Biochemist: What is the target?

Structural biologist: A bacterial mRNA interferase toxin of the RelE/StbE family. The site covers its N-terminal strand and neighbouring helices and loops.

Biochemist: Here is the target sequence: MREVIITSSFKKDYKRLKRSARYNMDELQKVVEQLSISILPLAQKYRDHSLTGNLNYCRECHIRPDWLFIYRLDENDLVLVRTGSHSDLSNLQNG

And the starting antibody Fv: VH: EVKLVESGGGLVKPGGSLKLSCAASGFTVSKYGMSWIRQTPEKRLEWVATITPDGFFTYYPDSVKGRFTISKDNARNTLYLQMSSLRSGDTALYYCTRLHRKRNDEDVWGQGTTVTVSS VL: DVLMTQTPLSLPVSLGDQASISCRSSQSFNDEFSNNLLEWYLQKPGQSPKLLIYKVSNRYSGVPDRFSGSGSGTDFTLKISRVEAEDLGVYYCFQRQLLPYTFGSGTKLEIK

Co-folded model of the target and the binder:
Amino acid sequence: MREVIITSSFKKDYKRLKRSARYNMDELQKVVEQLSISILPLAQKYRDHSLTGNLNYCRECHIRPDWLFIYRLDENDLVLVRTGSHSDLSNLQNG
Amino acid sequence: EVKLVESGGGLVKPGGSLKLSCAASGFTVSKYGMSWIRQTPEKRLEWVATITPDGFFTYYPDSVKGRFTISKDNARNTLYLQMSSLRSGDTALYYCTRLHRKRNDEDVWGQGTTVTVSS
Amino acid sequence: DVLMTQTPLSLPVSLGDQASISCRSSQSFNDEFSNNLLEWYLQKPGQSPKLLIYKVSNRYSGVPDRFSGSGSGTDFTLKISRVEAEDLGVYYCFQRQLLPYTFGSGTKLEIK
Repeated sequence: MREVIITSSFKKDYKRLKRSARYNMDELQKVVEQLSISILPLAQKYRDHSLTGNLNYCRECHIRPDWLFIYRLDENDLVLVRTGSHSDLSNLQNG
Repeated sequence: EVKLVESGGGLVKPGGSLKLSCAASGFTVSKYGMSWIRQTPEKRLEWVATITPDGFFTYYPDSVKGRFTISKDNARNTLYLQMSSLRSGDTALYYCTRLHRKRNDEDVWGQGTTVTVSS
Repeated sequence: DVLMTQTPLSLPVSLGDQASISCRSSQSFNDEFSNNLLEWYLQKPGQSPKLLIYKVSNRYSGVPDRFSGSGSGTDFTLKISRVEAEDLGVYYCFQRQLLPYTFGSGTKLEIK
């Protein structure tokens, strides 16, 4: 089981999405739970994939079609990097 | 020395509430995932709750979900288990734990605190 | 929920014997990146459980080399090559791979 490490950027993103009331944050917690316990592939609906460039070593999945979750993991750690809409995260994917 | 000391157990009637405490020393609770595990009178071990290092996410089995709440107080370096709607099946010795996860991590269990749910 | 079935429930031995304890899971833990978060604990009377083996086969710090773990998929085994008096107690397997985390029912290692 991985230790869940939460970045300051992710905390800001999470609080913003929670305040908007448009997002069911339980859906994100479920994905975090799955990734922390096992390295089994996420279900295909999450469209999980590797990132490149400035986000090398990170992965991205879709909690919903316009709800992205960016994370990094290894054997021991799951690092929560960012979450939000495509618009919220557009500056990060320049690679 | 890494150490965990539980307290707050006792005798409660069904439907009652109780809050368990776990004082940690030798490490900072905010840097580690922590769990409660209980042992029934029949000597079965049951996982009860887990909290992430930052306290951001909590996990429970269905048997206690909605009745139990795990939490941390970083200022007091203490882990808690708030229990409500207690049933006879919750009678157990409750262990506070910091379970091993890396090659050089310690696996740490307290000595436990007893909760007895009886009319 | 993952059911962890231990056999035997009671294992009488003489000191110096080899002992073998089995743990079978109702679901496989293996995947391509498998960590196999299957652990073995020993609980002596009046004590908290003590970790012996983590990730199927790795001995925890300070655990004697007479303890060994093996297995994969659904079948896991703890072996003690020469039982000593300090090894007596109840052994539990424990999986942390799938929520909810679950223990085996225990195997009591005791003198004949």

Structural biologist: HC and LC mark the antibody's heavy and light chains, each numbered sequentially; other residues are the target's. All structures and outcomes here are predictions, with no measured affinities behind them.

Biochemist: What do HC Y59→Q and HC R101→M do?

Structural biologist: The predicted effect is negative. HC Y59 lay against E33, and HC R101 formed salt bridges with E3 and D77; now the complex cannot be modelled reliably. Losing a positive charge beside those acids may hurt, but either edit could be responsible.

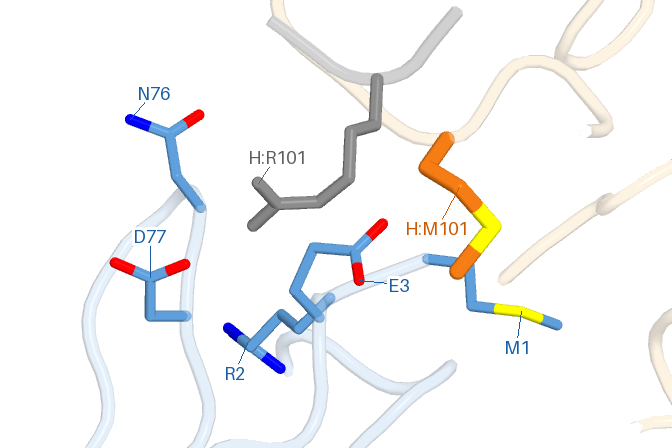
HC R101→M near target E3, N76 and D77, with the old side chain gray, the new orange and the target blue. These views use one predicted model apiece and draw its polar contacts as dashes; the text counts only contacts that most of the models share.

Biochemist: Back on the starting design, what about HC P53→I?

Structural biologist: The predicted effect is strongly positive, making this the working design. Isoleucine rests against E3, as proline did. HC D54 trades its K11 salt bridge for a hydrogen bond to the I6 backbone, HC R101 bonds to the M1 backbone, and LC D31 pairs with R2. Removing proline's constraint may let CDR-H2 settle differently.

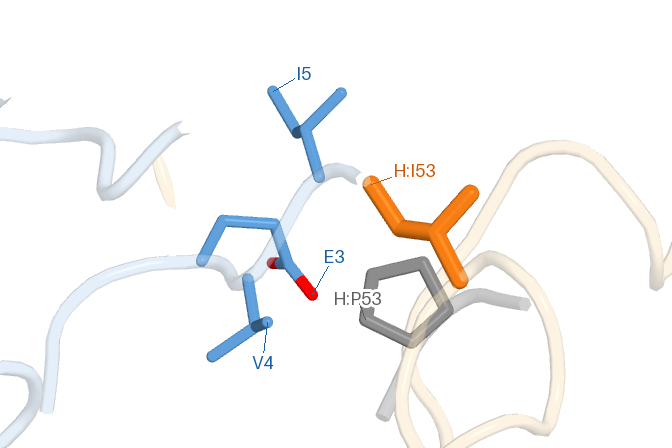
HC P53→I beside target E3, V4 and I5.

Biochemist: And HC F56→L with LC E32→Q?

Structural biologist: Their predicted effect is positive, so both stay. Leucine keeps phenylalanine's contacts with I6 and Y14, suggesting that a ring is unnecessary there. LC 32 moves from packing against I39 to grazing S38, and HC D54 loses its I6 hydrogen bond. These contacts don't explain the gain.

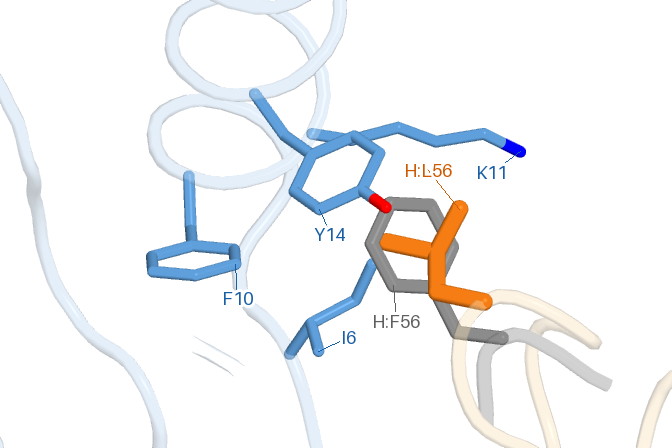
HC F56→L near target I6 and Y14.

Biochemist: What about HC I53→L with HC Y59→H?

Structural biologist: Together they have a negative predicted effect and are dropped. Leucine reaches I5 as well as E3, histidine keeps tyrosine's contacts with M1 and E33, and others form elsewhere. Extra contacts need not mean a better design.

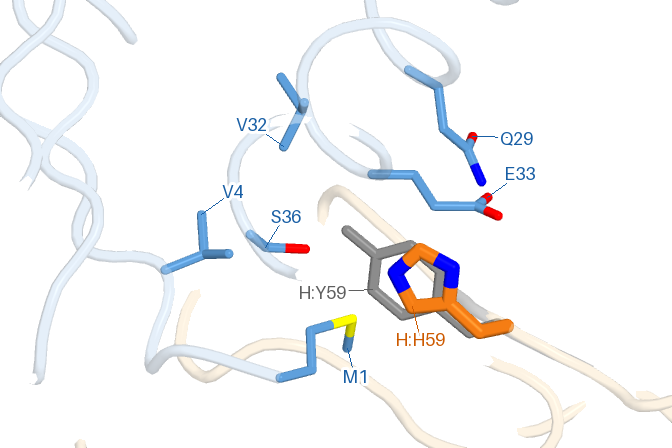
HC Y59→H near target M1 and E33.

Biochemist: LC N30→V and LC Q97→S?

Structural biologist: The predicted effect is neutral, so neither is kept. LC 30 still only brushes I39. LC 97 keeps its hydrogen bond to M1, which joins backbones and needs no particular side chain. LC L37 loses touch with M1.

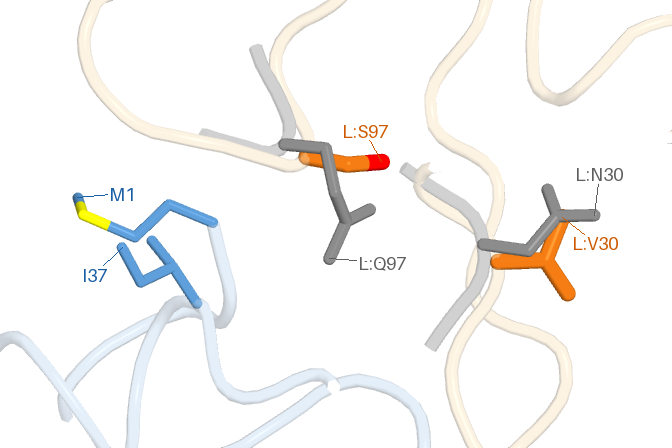
LC Q97→S and LC N30→V, with target M1 and I37.

Biochemist: How does LC D31→W fare?

Structural biologist: Its predicted effect is strongly negative, and it is discarded. Aspartate formed a salt bridge with R2; tryptophan instead lies against I6, K11 and Y14, with the antibody bound differently. The charge pair probably helps anchor the previous orientation.

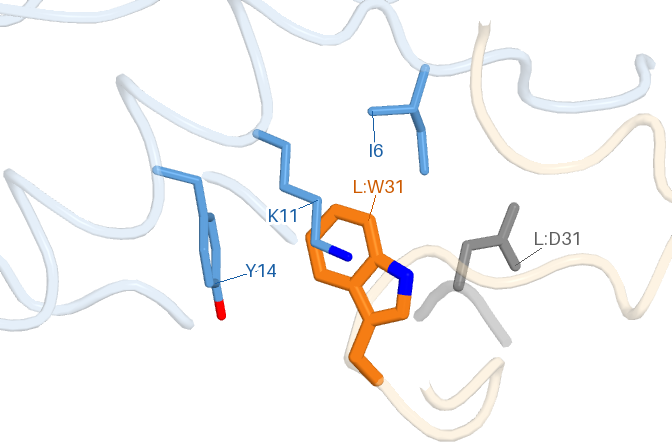
LC D31→W near target I6, K11 and Y14, with the old binder laid onto the new pose.

Biochemist: And LC F33→L?

Structural biologist: The predicted effect is sharply negative, so phenylalanine stays. Its ring packs against R2, L73, D74 and E75, whereas leucine reaches only E75. CDR-L3 also loses packing against M1, I37 and I39. The broad, flat ring seems to fill this spot as leucine cannot.

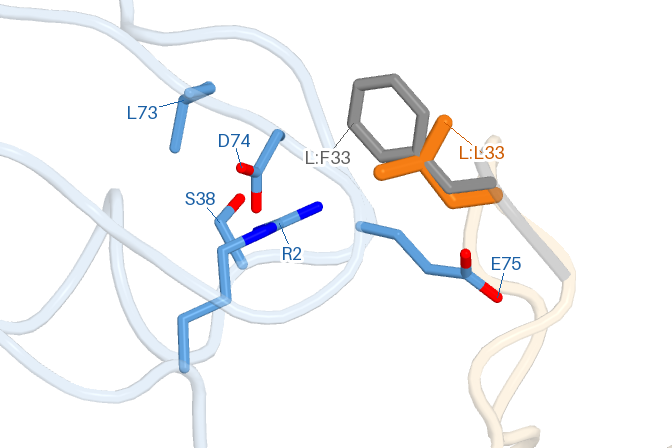
LC F33→L among target R2, L73, D74 and E75.

Biochemist: What comes of HC G33→S with LC N30→Q?

Structural biologist: A positive predicted effect, and both join the working design. Glycine hardly met E3, while serine, which brings a hydroxyl, hydrogen-bonds to it. LC 30 still skims I39, and LC L98 loses contact there. The new bond is a plausible cause, though neither edit appears alone.

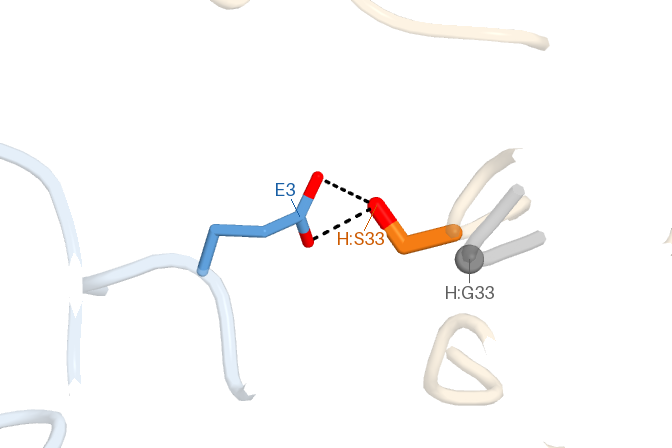
HC G33→S beside target E3.

Biochemist: LC N35→T?

Structural biologist: The predicted effect is negligible, and asparagine stays. It packs against E75 and bonds to its backbone, whereas threonine only grazes it. LC L98 regains I39, perhaps compensating.

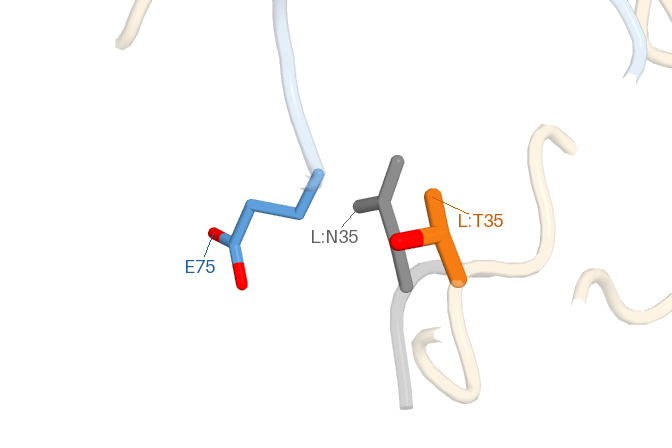
LC N35→T beside target E75.

Biochemist: How about LC Q97→T?

Structural biologist: Here the predicted effect is negative, so it is dropped. Both residues only brush M1 and I37, but the LC D31 salt bridge to R2 and the LC N35 bond to E75 disappear. Threonine, branched near the backbone, may disturb the neighbouring CDR-L1.

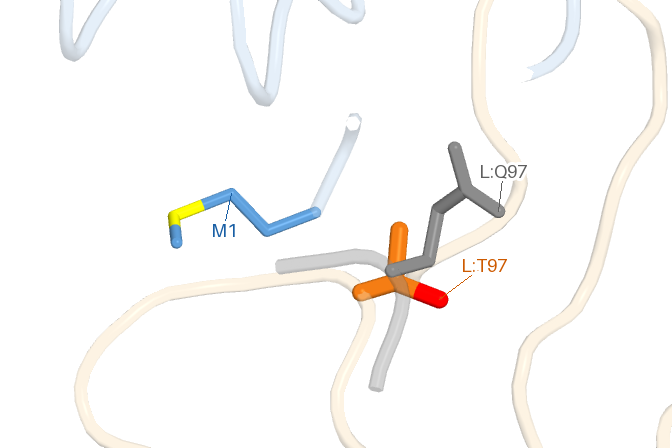
LC Q97→T beside target M1.

Biochemist: And LC Q97→T together with HC D54→S?

Structural biologist: The predicted effect is neutral, leaving the working design unchanged. Serine sits against I6 as aspartate did, and LC 97 goes from light contact to a backbone hydrogen bond with M1. Since threonine alone was unfavourable, serine may be offsetting it.

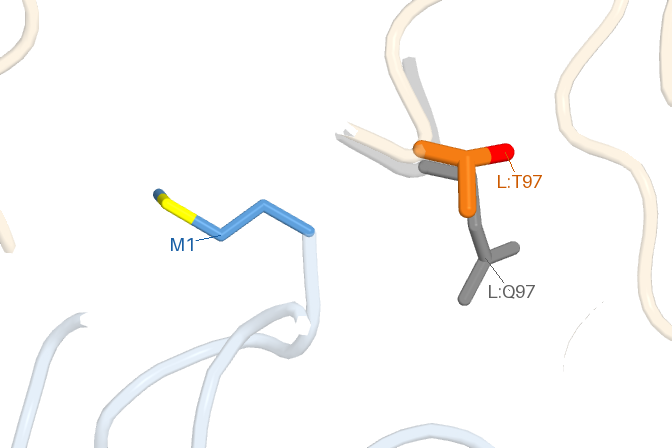
LC Q97→T next to target M1.

Biochemist: What about HC D54→S with LC Y101→A?

Structural biologist: This pair has a positive predicted effect and is carried forward. Serine stays against I6, a hydrophobic neighbour that may prefer an uncharged residue. Alanine gives up tyrosine's M1 contact. Meanwhile HC F57 reaches F10, LC Q32 hydrogen-bonds to S38, and LC Q97 bonds to the I37 backbone. Removing bulk might allow closer seating, but the credit can't be divided.

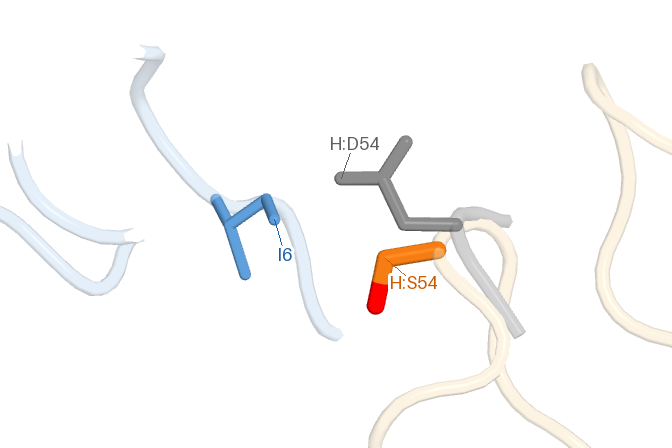
HC D54→S beside target I6.

Biochemist: LC N35→T with LC A101→L?

Structural biologist: The predicted effect is essentially nil, so neither stays. Threonine hydrogen-bonds to E75, replacing asparagine's backbone bond and packing, while LC Q32 loses its S38 bond. Neither alanine nor leucine makes lasting contact with the target.

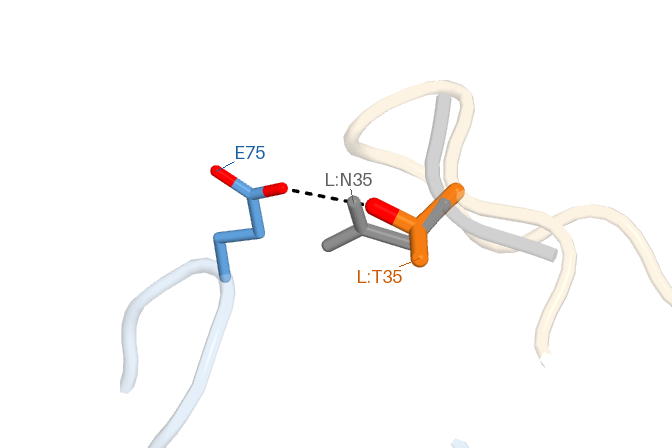
LC N35→T next to target E75.

Biochemist: And HC L99→N with LC Q97→T?

Structural biologist: Their predicted effect is negative, and both are dropped. HC 99 has no stable target contact either way. LC 97 loses its bonds to M1 and I37, and CDR-L1 loses polar links to R2, S38 and E75. That resembles threonine's effect alone, though HC L99→N may contribute.

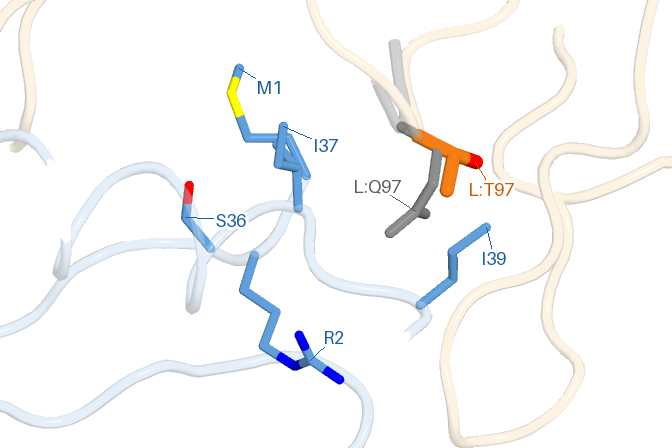
LC Q97→T near target M1, I37 and I39.

Biochemist: What happens with HC I53→Y and LC F33→D?

Structural biologist: The predicted effect is strongly negative, so neither is kept. Tyrosine leaves E3 to pack against I5 and bond to the I6 backbone. Aspartate holds none of phenylalanine's contacts, and D74 and E75 may repel it. Losing the ring was already costly, but tyrosine could share the blame.

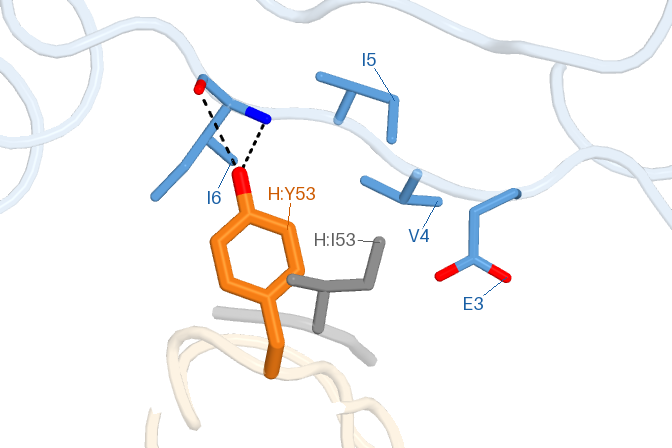
HC I53→Y along target E3, V4, I5 and I6.

Biochemist: Which design is best overall?

Structural biologist: The one carrying HC G33→S, P53→I, D54→S and F56→L, with LC N30→Q, E32→Q and Y101→A. Its interface is confidently modelled, and its predicted binding is far better than at the start.

Its sequence is: VH: EVKLVESGGGLVKPGGSLKLSCAASGFTVSKYSMSWIRQTPEKRLEWVATITISGLFTYYPDSVKGRFTISKDNARNTLYLQMSSLRSGDTALYYCTRLHRKRNDEDVWGQGTTVTVSS VL: DVLMTQTPLSLPVSLGDQASISCRSSQSFQDQFSNNLLEWYLQKPGQSPKLLIYKVSNRYSGVPDRFSGSGSGTDFTLKISRVEAEDLGVYYCFQRQLLPATFGSGTKLEIK

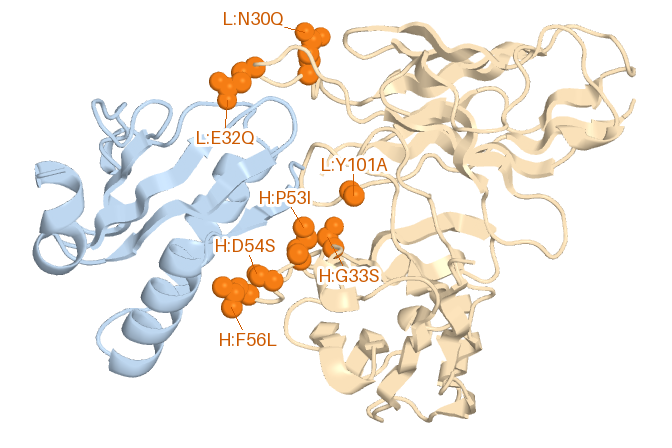
The final complex, with the target pale blue, the binder pale orange and side chains that differ from the start as orange spheres.

Biochemist: So what does this target want from a binder?

Structural biologist: The predictions favour complementary charges at its N-terminus: aspartate at LC 31 for R2, and arginine at HC 101 for E3, with a hydroxyl at HC 33 alongside. They favour isoleucine over proline at HC 53, and phenylalanine at LC 33 against R2 and L73 to E75.

In the best model, HC F57 fills a largely hydrophobic patch including V4, F10, Y14, V32 and L80, though no edit tests it. HC Y59 covers E33, and CDR-L3 holds M1 through backbone hydrogen bonds and packing. Small, uncharged serine suits HC 54, leucine suffices at HC 56, and LC 101 needs no target contact.

The predictions argue against tryptophan at LC 31, losing the ring at LC 33 and, less firmly, threonine at LC 97.